Client: Which surface of the target does this nanobody cover?

Consultant: It covers one face of the N-terminal helix, the short tail before it, and a neighbouring loop and strand. The target is the UPF0102 protein SAMN04488051_106284, from Gammaproteobacteria. None of these binders has been made or assayed, so all structures and binding effects are predictions.

Client: Here are the sequences.

Target: MANTLGIVYEQLAEQYLQQQGLKTVARNFTTKLGELDLVMRLHDQLIFVEVKYRSSEAYGGASAAISYRQQQKLLRTAQLYLQRSRHQGPCRFDVLTISGSEPYQFNWIQNAIVAS

Starting nanobody: ELQLVESGGGLVQAGGSLTVSCAASGFTFSNYNMGWSRQAPGKERELVAYIWSSGKTAYEDTVKGRFTISRDNAKNTLYLQMNSLKPEDTAMYYCARKSKRYPYRFYWGQGTQVTVSG

Co-folded model of the target and the binder:
């Protein structure tokens, strides 16, 4: 069955973040609660990364914002990941937006989602 | 020297089919992920289909089910079979090779024009 190009953009995002010093821990962690695109690590910190792609037709400047509902889904899924992995260090949520075509524009928003 | 040479473009009626090809040379074709991009007048070039060296494929949503990317590693040739063509598929179609050295870069051929009328 054919995959969406989302997988390609997640791979580009992963490569970009690896160049920034992060190490990949998991890809496409999927549960009934939701999905995590990338789980990365910097030292003892786990970093959950949501990858978003925008074509030039999305008129640049389109927000990297994630709806409250989507944020809650990501938080619940990450909690499950932490439980299963028994991770005891700090963690955070980042968003990485990829825009356009080669040369792609990367916008890395660290701590984009905070638990309330 | 890396070369990607597209061919097979042309004028086709809406609802029709067309296959474009890309002859690749200057690298070990079977080791690289490949793709097809297109650029319509006044638009940015966009990736529409991708094929990993393993043979796994991925498609942009508007072409999924209509386009099929494939590779023949023995002939160093990449293909895009386009079915149920629509006027909005009109574009210059470019063969693309994913760079291993520069992880966000693709290398492009010269393109082949596909024009869908009606």
């Amino acid at each position: 069955m054919a995959n969406t190009l989302g997988i390609v953009y997640e791979q580009l995002a992963e490569q970009y973040l690896q160049q920034q010093g992060l190490k990949t821990v998991a890809r496409n962690f999927t549960t009934k609660l939701g999905e995590l695109d990338l789980v990365m690590r910097l030292h003892d910190q786990l970093i959950f990364v949501e990858v978003k792609y925008r074509s030039s037709e999305a008129y640049g400047g389109a927000s990297a914002a994630i709806s409250y509902r989507q944020q809650q889904k990501l938080l619940r899924t990450a909690q499950l990941y932490l439980q299963r992995s028994r991770h005891q260090g700090p963690c955070r949520f980042d968003v990485l937006t990829i825009s356009g075509s080669e040369p792609y524009q990367f916008n890395w928003i660290q701590n984009a989602i905070v638990a309330s | 020297e890396l070369q990607l040479v597209e061919s097979g473009g042309g004028l086709v009626q809406a609802g029709g089919s067309l296959t474009v090809s890309c002859a690749a040379s200057g690298f070990t074709f079977s080791n690289y992920n490949m793709g097809w991009s297109r650029q319509a007048p006044g638009k940015e070039r966009e990736l529409v289909a991708y094929i990993w060296s393993s043979g796994k494929t991925a498609y942009e949503d508007t072409v999924k089910g209509r386009f099929t990317i494939s590779r023949d590693n023995a002939k160093n040739t990449l293909y895009l079979q386009m079915n149920s063509l629509k006027p909005e598929d009109t574009a210059m179609y470019y063969c693309a090779r994913k760079s291993k050295r520069y992880p966000y870069r693709f290398y492009w051929g010269q393109g082949t024009q596909v024009t869908v009328s009606g």

With each chain numbered sequentially, not by an antibody scheme, what does the binder mutation Y59->I do?

Consultant: Y59, in CDR2, rests against target A2 and forms backbone hydrogen bonds with target N3 and L5. The modelled interaction gets stronger, and this variant becomes the working design. Isoleucine keeps the A2 and N3 contacts, but the L5 bond goes, along with some CDR3 packing and a salt bridge. These losses do not explain the gain.

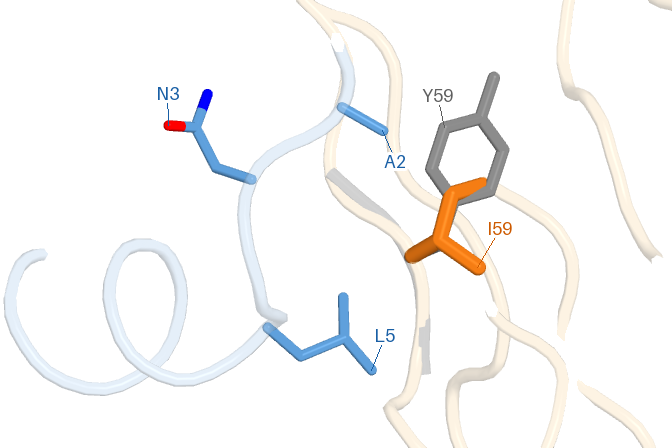
Y59->I beside target A2, N3 and L5, with the old side chain gray, the new one orange and target residues blue. These views use one predicted model apiece and draw its polar contacts as dashes; the text goes by what most predictions agree on, which may be fewer bonds.

Client: What about Y50->W, K56->S and Y104->A together?

Consultant: In CDR2, Y50 lies against target V8 and K56 grazes target N3. In CDR3, Y104 contacts target Y16 and F106 and hydrogen-bonds to target Q19. This variant is expected to be a much weaker binder. It has no reliable pose; losing the ring at 104 may matter, but the effects cannot be separated.

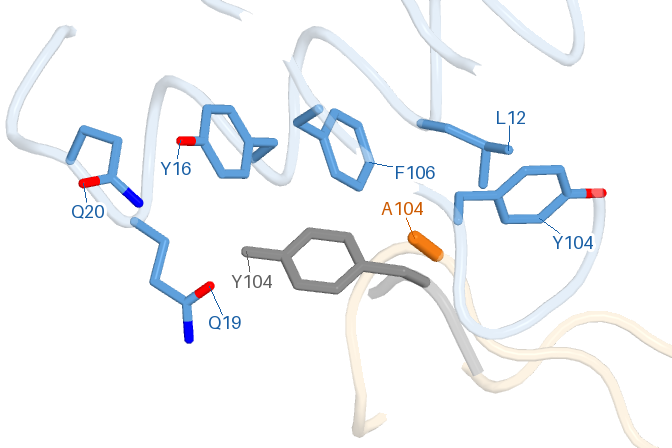
Binder Y104->A near target Y16, Q19 and F106.

Client: And K56->S alone?

Consultant: That removes a lysine that only brushes target N3. The modelled interaction gets weaker. Serine makes no lasting contact, so the longer side chain may contribute something at this edge.

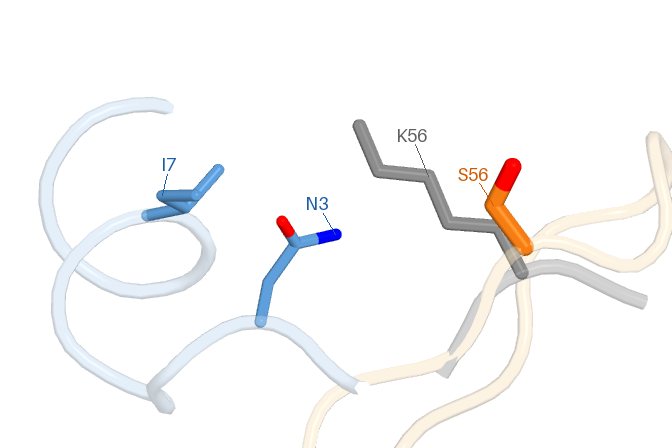
Binder K56->S with target N3 and I7.

Client: What happens with F106->W?

Consultant: The binder's F106, in CDR3, sits against target E102 and Y104. With tryptophan, the modelled interaction gets much weaker. The nanobody cannot be placed with confidence, perhaps because CDR3, with its present sequence, accommodates the larger ring poorly.

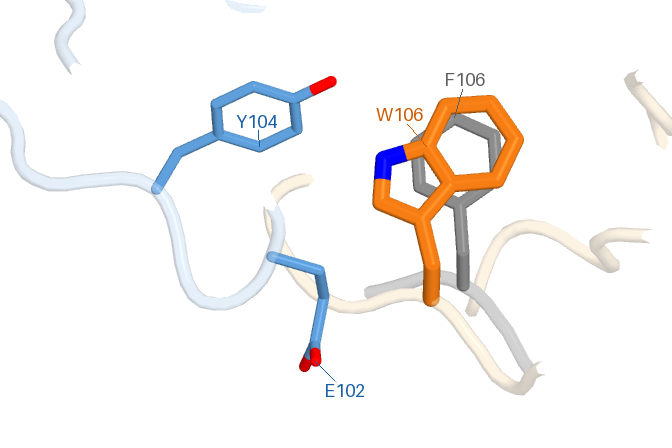
Binder F106->W beside target E102 and Y104.

Client: How about K98->W, Y104->M and F106->R?

Consultant: All are in CDR3. K98 skims target L12 and Q15, Y104 meets target Y16, Q19 and F106, and binder F106 meets target E102 and Y104. A much weaker binder is expected. No dependable pose emerges, and removing two contacting rings is a plausible cause.

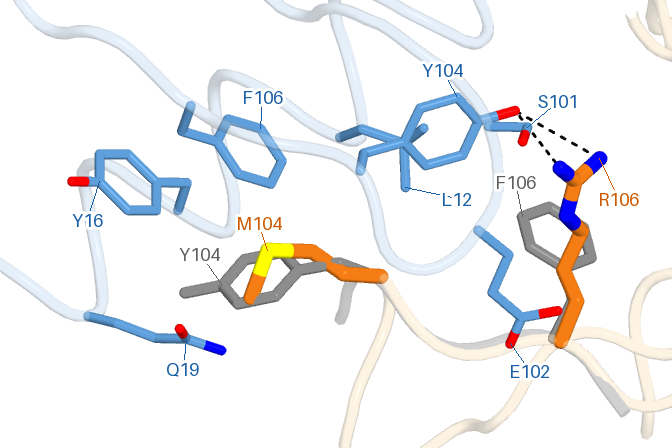
Binder Y104->M and F106->R among target Y16, Q19, E102, Y104 and F106.

Client: What do N31->D, I59->Y and Y102->V do?

Consultant: N31 in CDR1 and Y102 in CDR3 have no regular target partner, while I59 contacts target A2 and N3. Here the modelled interaction weakens. The backbone bond to target L5 returns, as does the salt bridge from binder R105 to target E102, but binder W52 and K64 lose hydrogen bonds to target Q11 and A2, respectively. Reverting position 59 probably contributes, given its effect alone.

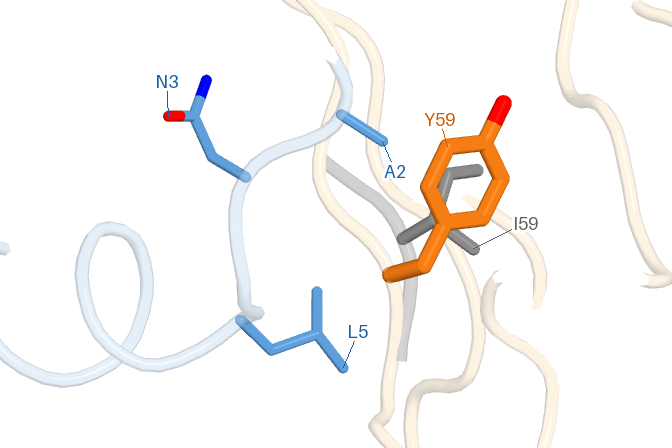
Binder I59->Y beside target A2, N3 and L5.

Client: And W52->N, T57->Q and F106->Y?

Consultant: In CDR2, W52 covers target I7, V8 and Q11, hydrogen-bonding to the last, and T57 bonds through its backbone to target N3. Binder F106 leans on target E102 and Y104. The expectation is a far weaker binder. Its pose is uncertain; asparagine probably cannot replace tryptophan's broad surface, though that mutation is not isolated.

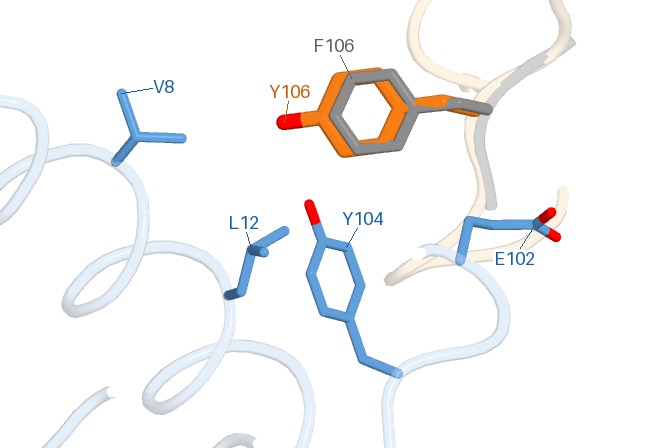
Binder F106->Y, laid onto the earlier design's pose, with target V8, L12, E102 and Y104.

Client: What does Y104->W do?

Consultant: This binder tyrosine touches target Y16 and F106 and hydrogen-bonds to target Q19. The modelled interaction becomes weaker. Tryptophan lies against all three but lacks the hydrogen bond, and binder W108 loses its bond to target E102. Extra ring surface seems not to repay those losses.

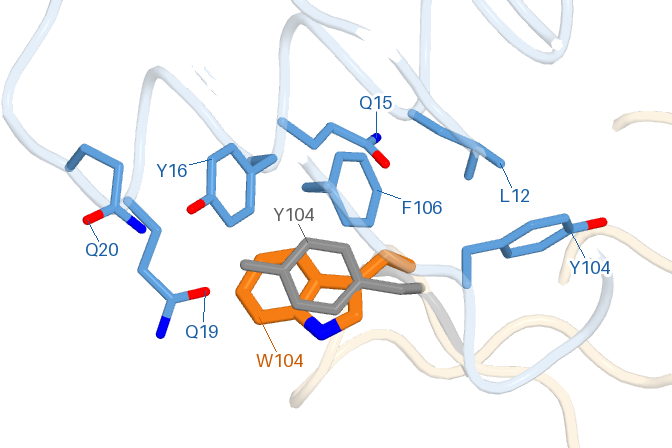
Binder Y104->W near target Y16, Q19 and F106.

Client: What about K56->D, Y104->F and F106->W?

Consultant: K56 lightly touches target N3, Y104 engages the patch around target Y16 and Q19, and F106 adjoins target E102 and Y104. This is expected to be a weaker binder, so the working design still carries only Y59->I. Phenylalanine lacks tyrosine's hydroxyl, but without a trustworthy pose the cause stays open.

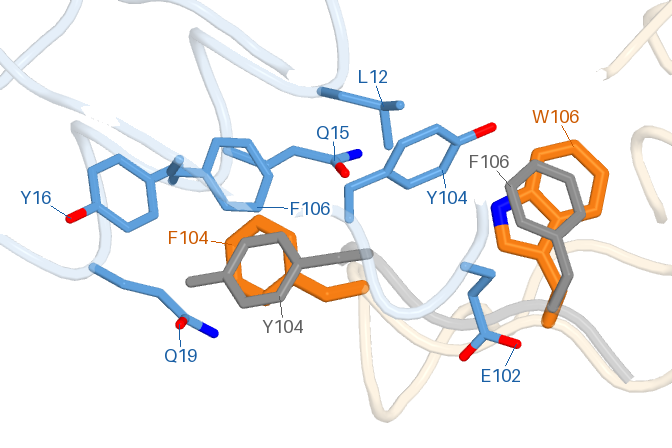
Binder Y104->F and F106->W with target Y16, Q19, E102, Y104 and F106.

Client: And K98->P, K100->E and F106->W?

Consultant: Within CDR3, K98 grazes target L12 and Q15, K100 has no consistent contact, and F106 rests on target E102 and Y104. The modelled interaction gets much stronger, and all three mutations join the working design.

W106 keeps both partners, reaches target L12 and adds a backbone hydrogen bond to target E102. P98 makes no lasting contact, and E100 only brushes target Q15. The loop also changes its footing: binder Y102 now lies against target Q15, Y16, Q19 and F106, while binder Y104 leaves target Y16 and F106. Since F106->W alone is predicted to be harmful, its value evidently depends on one or both companions. Proline restricts the backbone and might reshape the loop, but no variant isolates that effect.

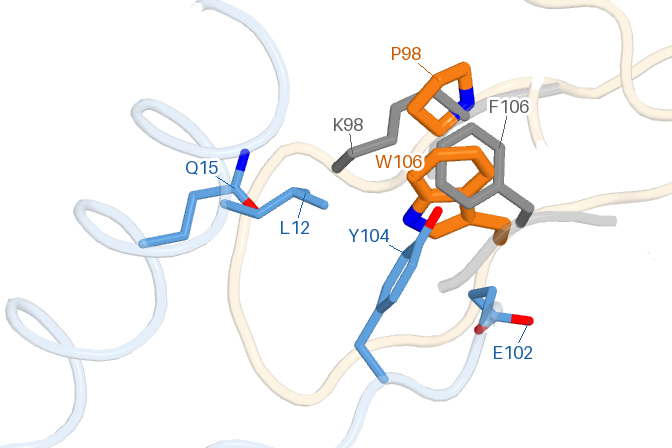
Binder F106->W and K98->P with target L12, Q15, E102 and Y104.

Client: What comes of R101->K, P103->Y and R105->F?

Consultant: In CDR3, R101 and P103 just reach target Q15 and Q19, respectively. R105 lies along target E102 and P103, forming a salt bridge with the glutamate. The variant is expected to be a much weaker binder. Y103 finds target L12 and Q15, but F105 cannot pair with a charge, and binder Y102 loses most of its packing. Either loss could be responsible.

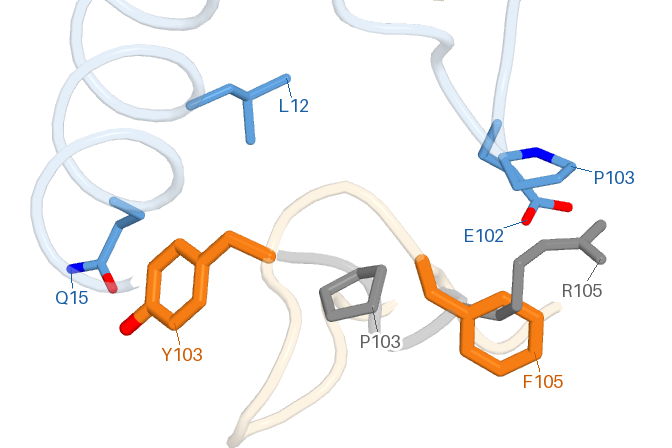
P103->Y and R105->F, with the old binder laid onto the new pose, near target L12, Q15, E102 and P103.

Client: How do T57->S, E100->N and R101->L fare?

Consultant: T57 has backbone bonds to target N3, while E100 and R101 skim target Q15. The modelled interaction gets far weaker. Serine preserves those bonds, but binder Y102 trades its packing against target Q15 for a backbone bond to target Q19. The CDR3 mutations may disturb the loop, though such modest contact changes hardly explain the size of the drop.

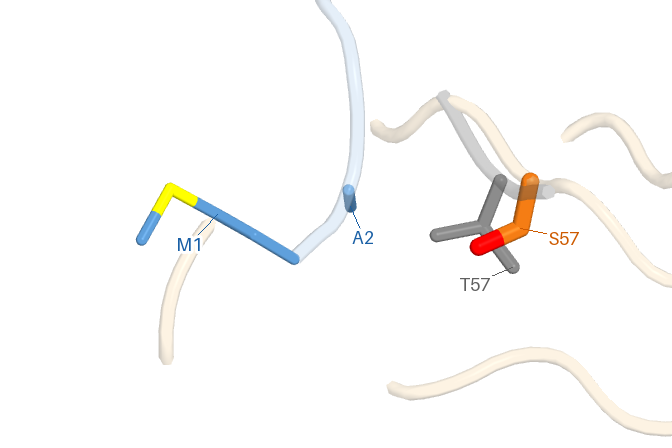
Binder T57->S with target M1 and A2.

Client: What about Y102->I?

Consultant: Binder Y102 spans target Q15, Y16, Q19 and F106. Isoleucine is expected to make a much weaker binder. It holds no stable contact, and although binder Y104 returns to target Y16 and F106, W106 loses target L12. A small, branched side chain apparently cannot cover this patch as a flat ring does.

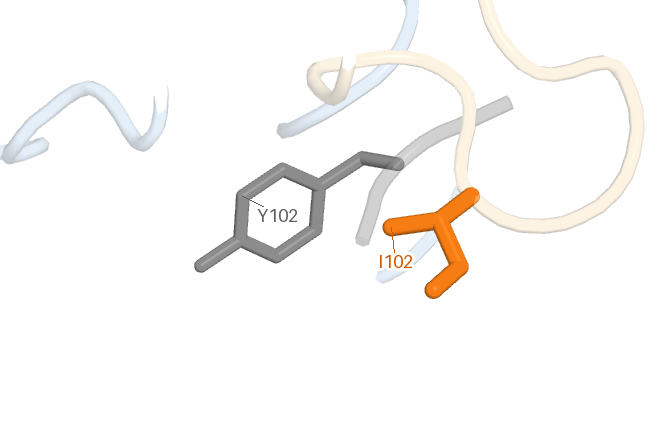
Y102->I, with the old binder laid onto the new pose and no target residue close enough to draw.

Client: And E100->L, Y102->P and W106->F?

Consultant: E100 brushes target Q15, Y102 covers the patch around target Y16, and W106 contacts target L12, E102 and Y104. Together the mutations make the modelled interaction much weaker. There is no reliable pose, possibly because both aromatic contacts are altered at once.

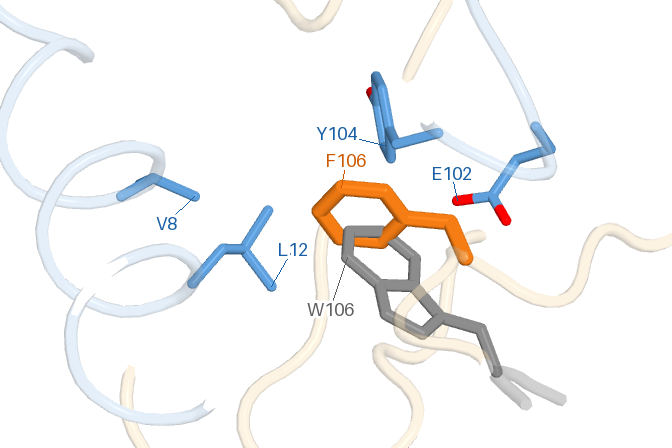
Binder W106->F with target V8, L12, E102 and Y104.

Client: What does R105->E do?

Consultant: The arginine pairs with target E102 and rests against target P103. A far weaker binder is expected. Glutamate scarcely reaches target E102, and binder Y102 comes away from target Q15, Y16 and F106. Replacing a salt bridge with like charges probably unsettles the loop.

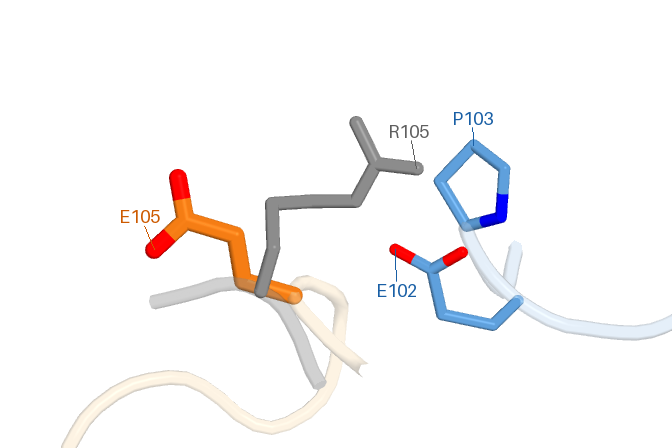
Binder R105->E beside target E102 and P103.

Client: And W106->F alone?

Consultant: W106 sits against target L12, E102 and Y104, with a backbone bond to that glutamate. The modelled interaction gets much weaker. Phenylalanine touches the same residues, but the bond disappears and binder Y102 loses most of its packing. In this version of CDR3, the larger ring seems to help hold the loop in position.

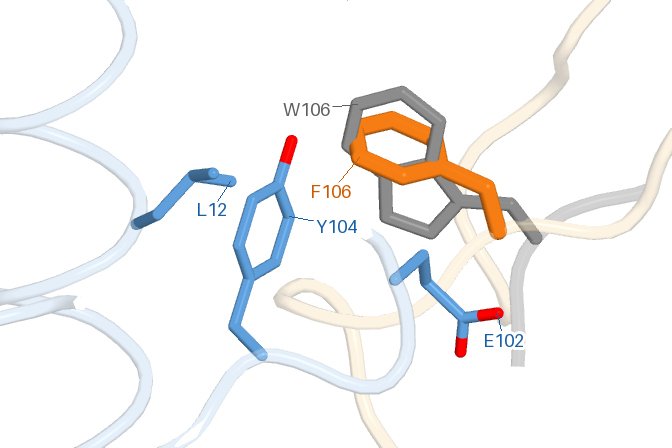
Binder W106->F beside target L12, E102 and Y104.

Client: Which design comes out best overall?

Consultant: The one carrying Y59->I, K98->P, K100->E and F106->W. It is expected to be a much stronger binder than the starting nanobody, and its interface is predicted with confidence.

Its sequence: ELQLVESGGGLVQAGGSLTVSCAASGFTFSNYNMGWSRQAPGKERELVAYIWSSGKTAIEDTVKGRFTISRDNAKNTLYLQMNSLKPEDTAMYYCARPSERYPYRWYWGQGTQVTVSG

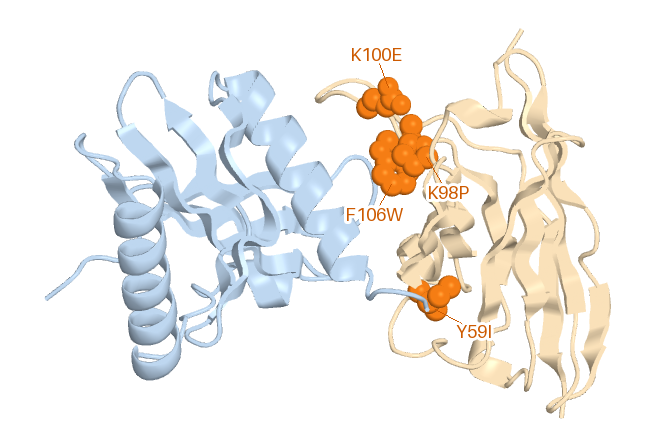
The whole final complex, with the target pale blue, the binder pale orange and side chains that differ from the start as orange spheres.

Client: So what does this target want from a binder?

Consultant: At the target's N-terminus, the predictions favor backbone pairing from binder T57 and I59 to target N3, with isoleucine preferred to tyrosine at 59. Binder L47, Y50 and W52 cover hydrophobic target L5, I7 and V8, although none is varied alone.

In CDR3, they favor tyrosine at 102 against the patch around target Y16, positively charged arginine at 105 opposite target E102, and tryptophan at 106 against target L12, E102 and Y104. That tryptophan is favored in the loop carrying P98 and E100, so the three are best kept together. In that setting, the predictions argue against an aliphatic residue at 102, a negative charge at 105 or a smaller ring at 106, and they suggest caution even with loop residues that hardly touch the target.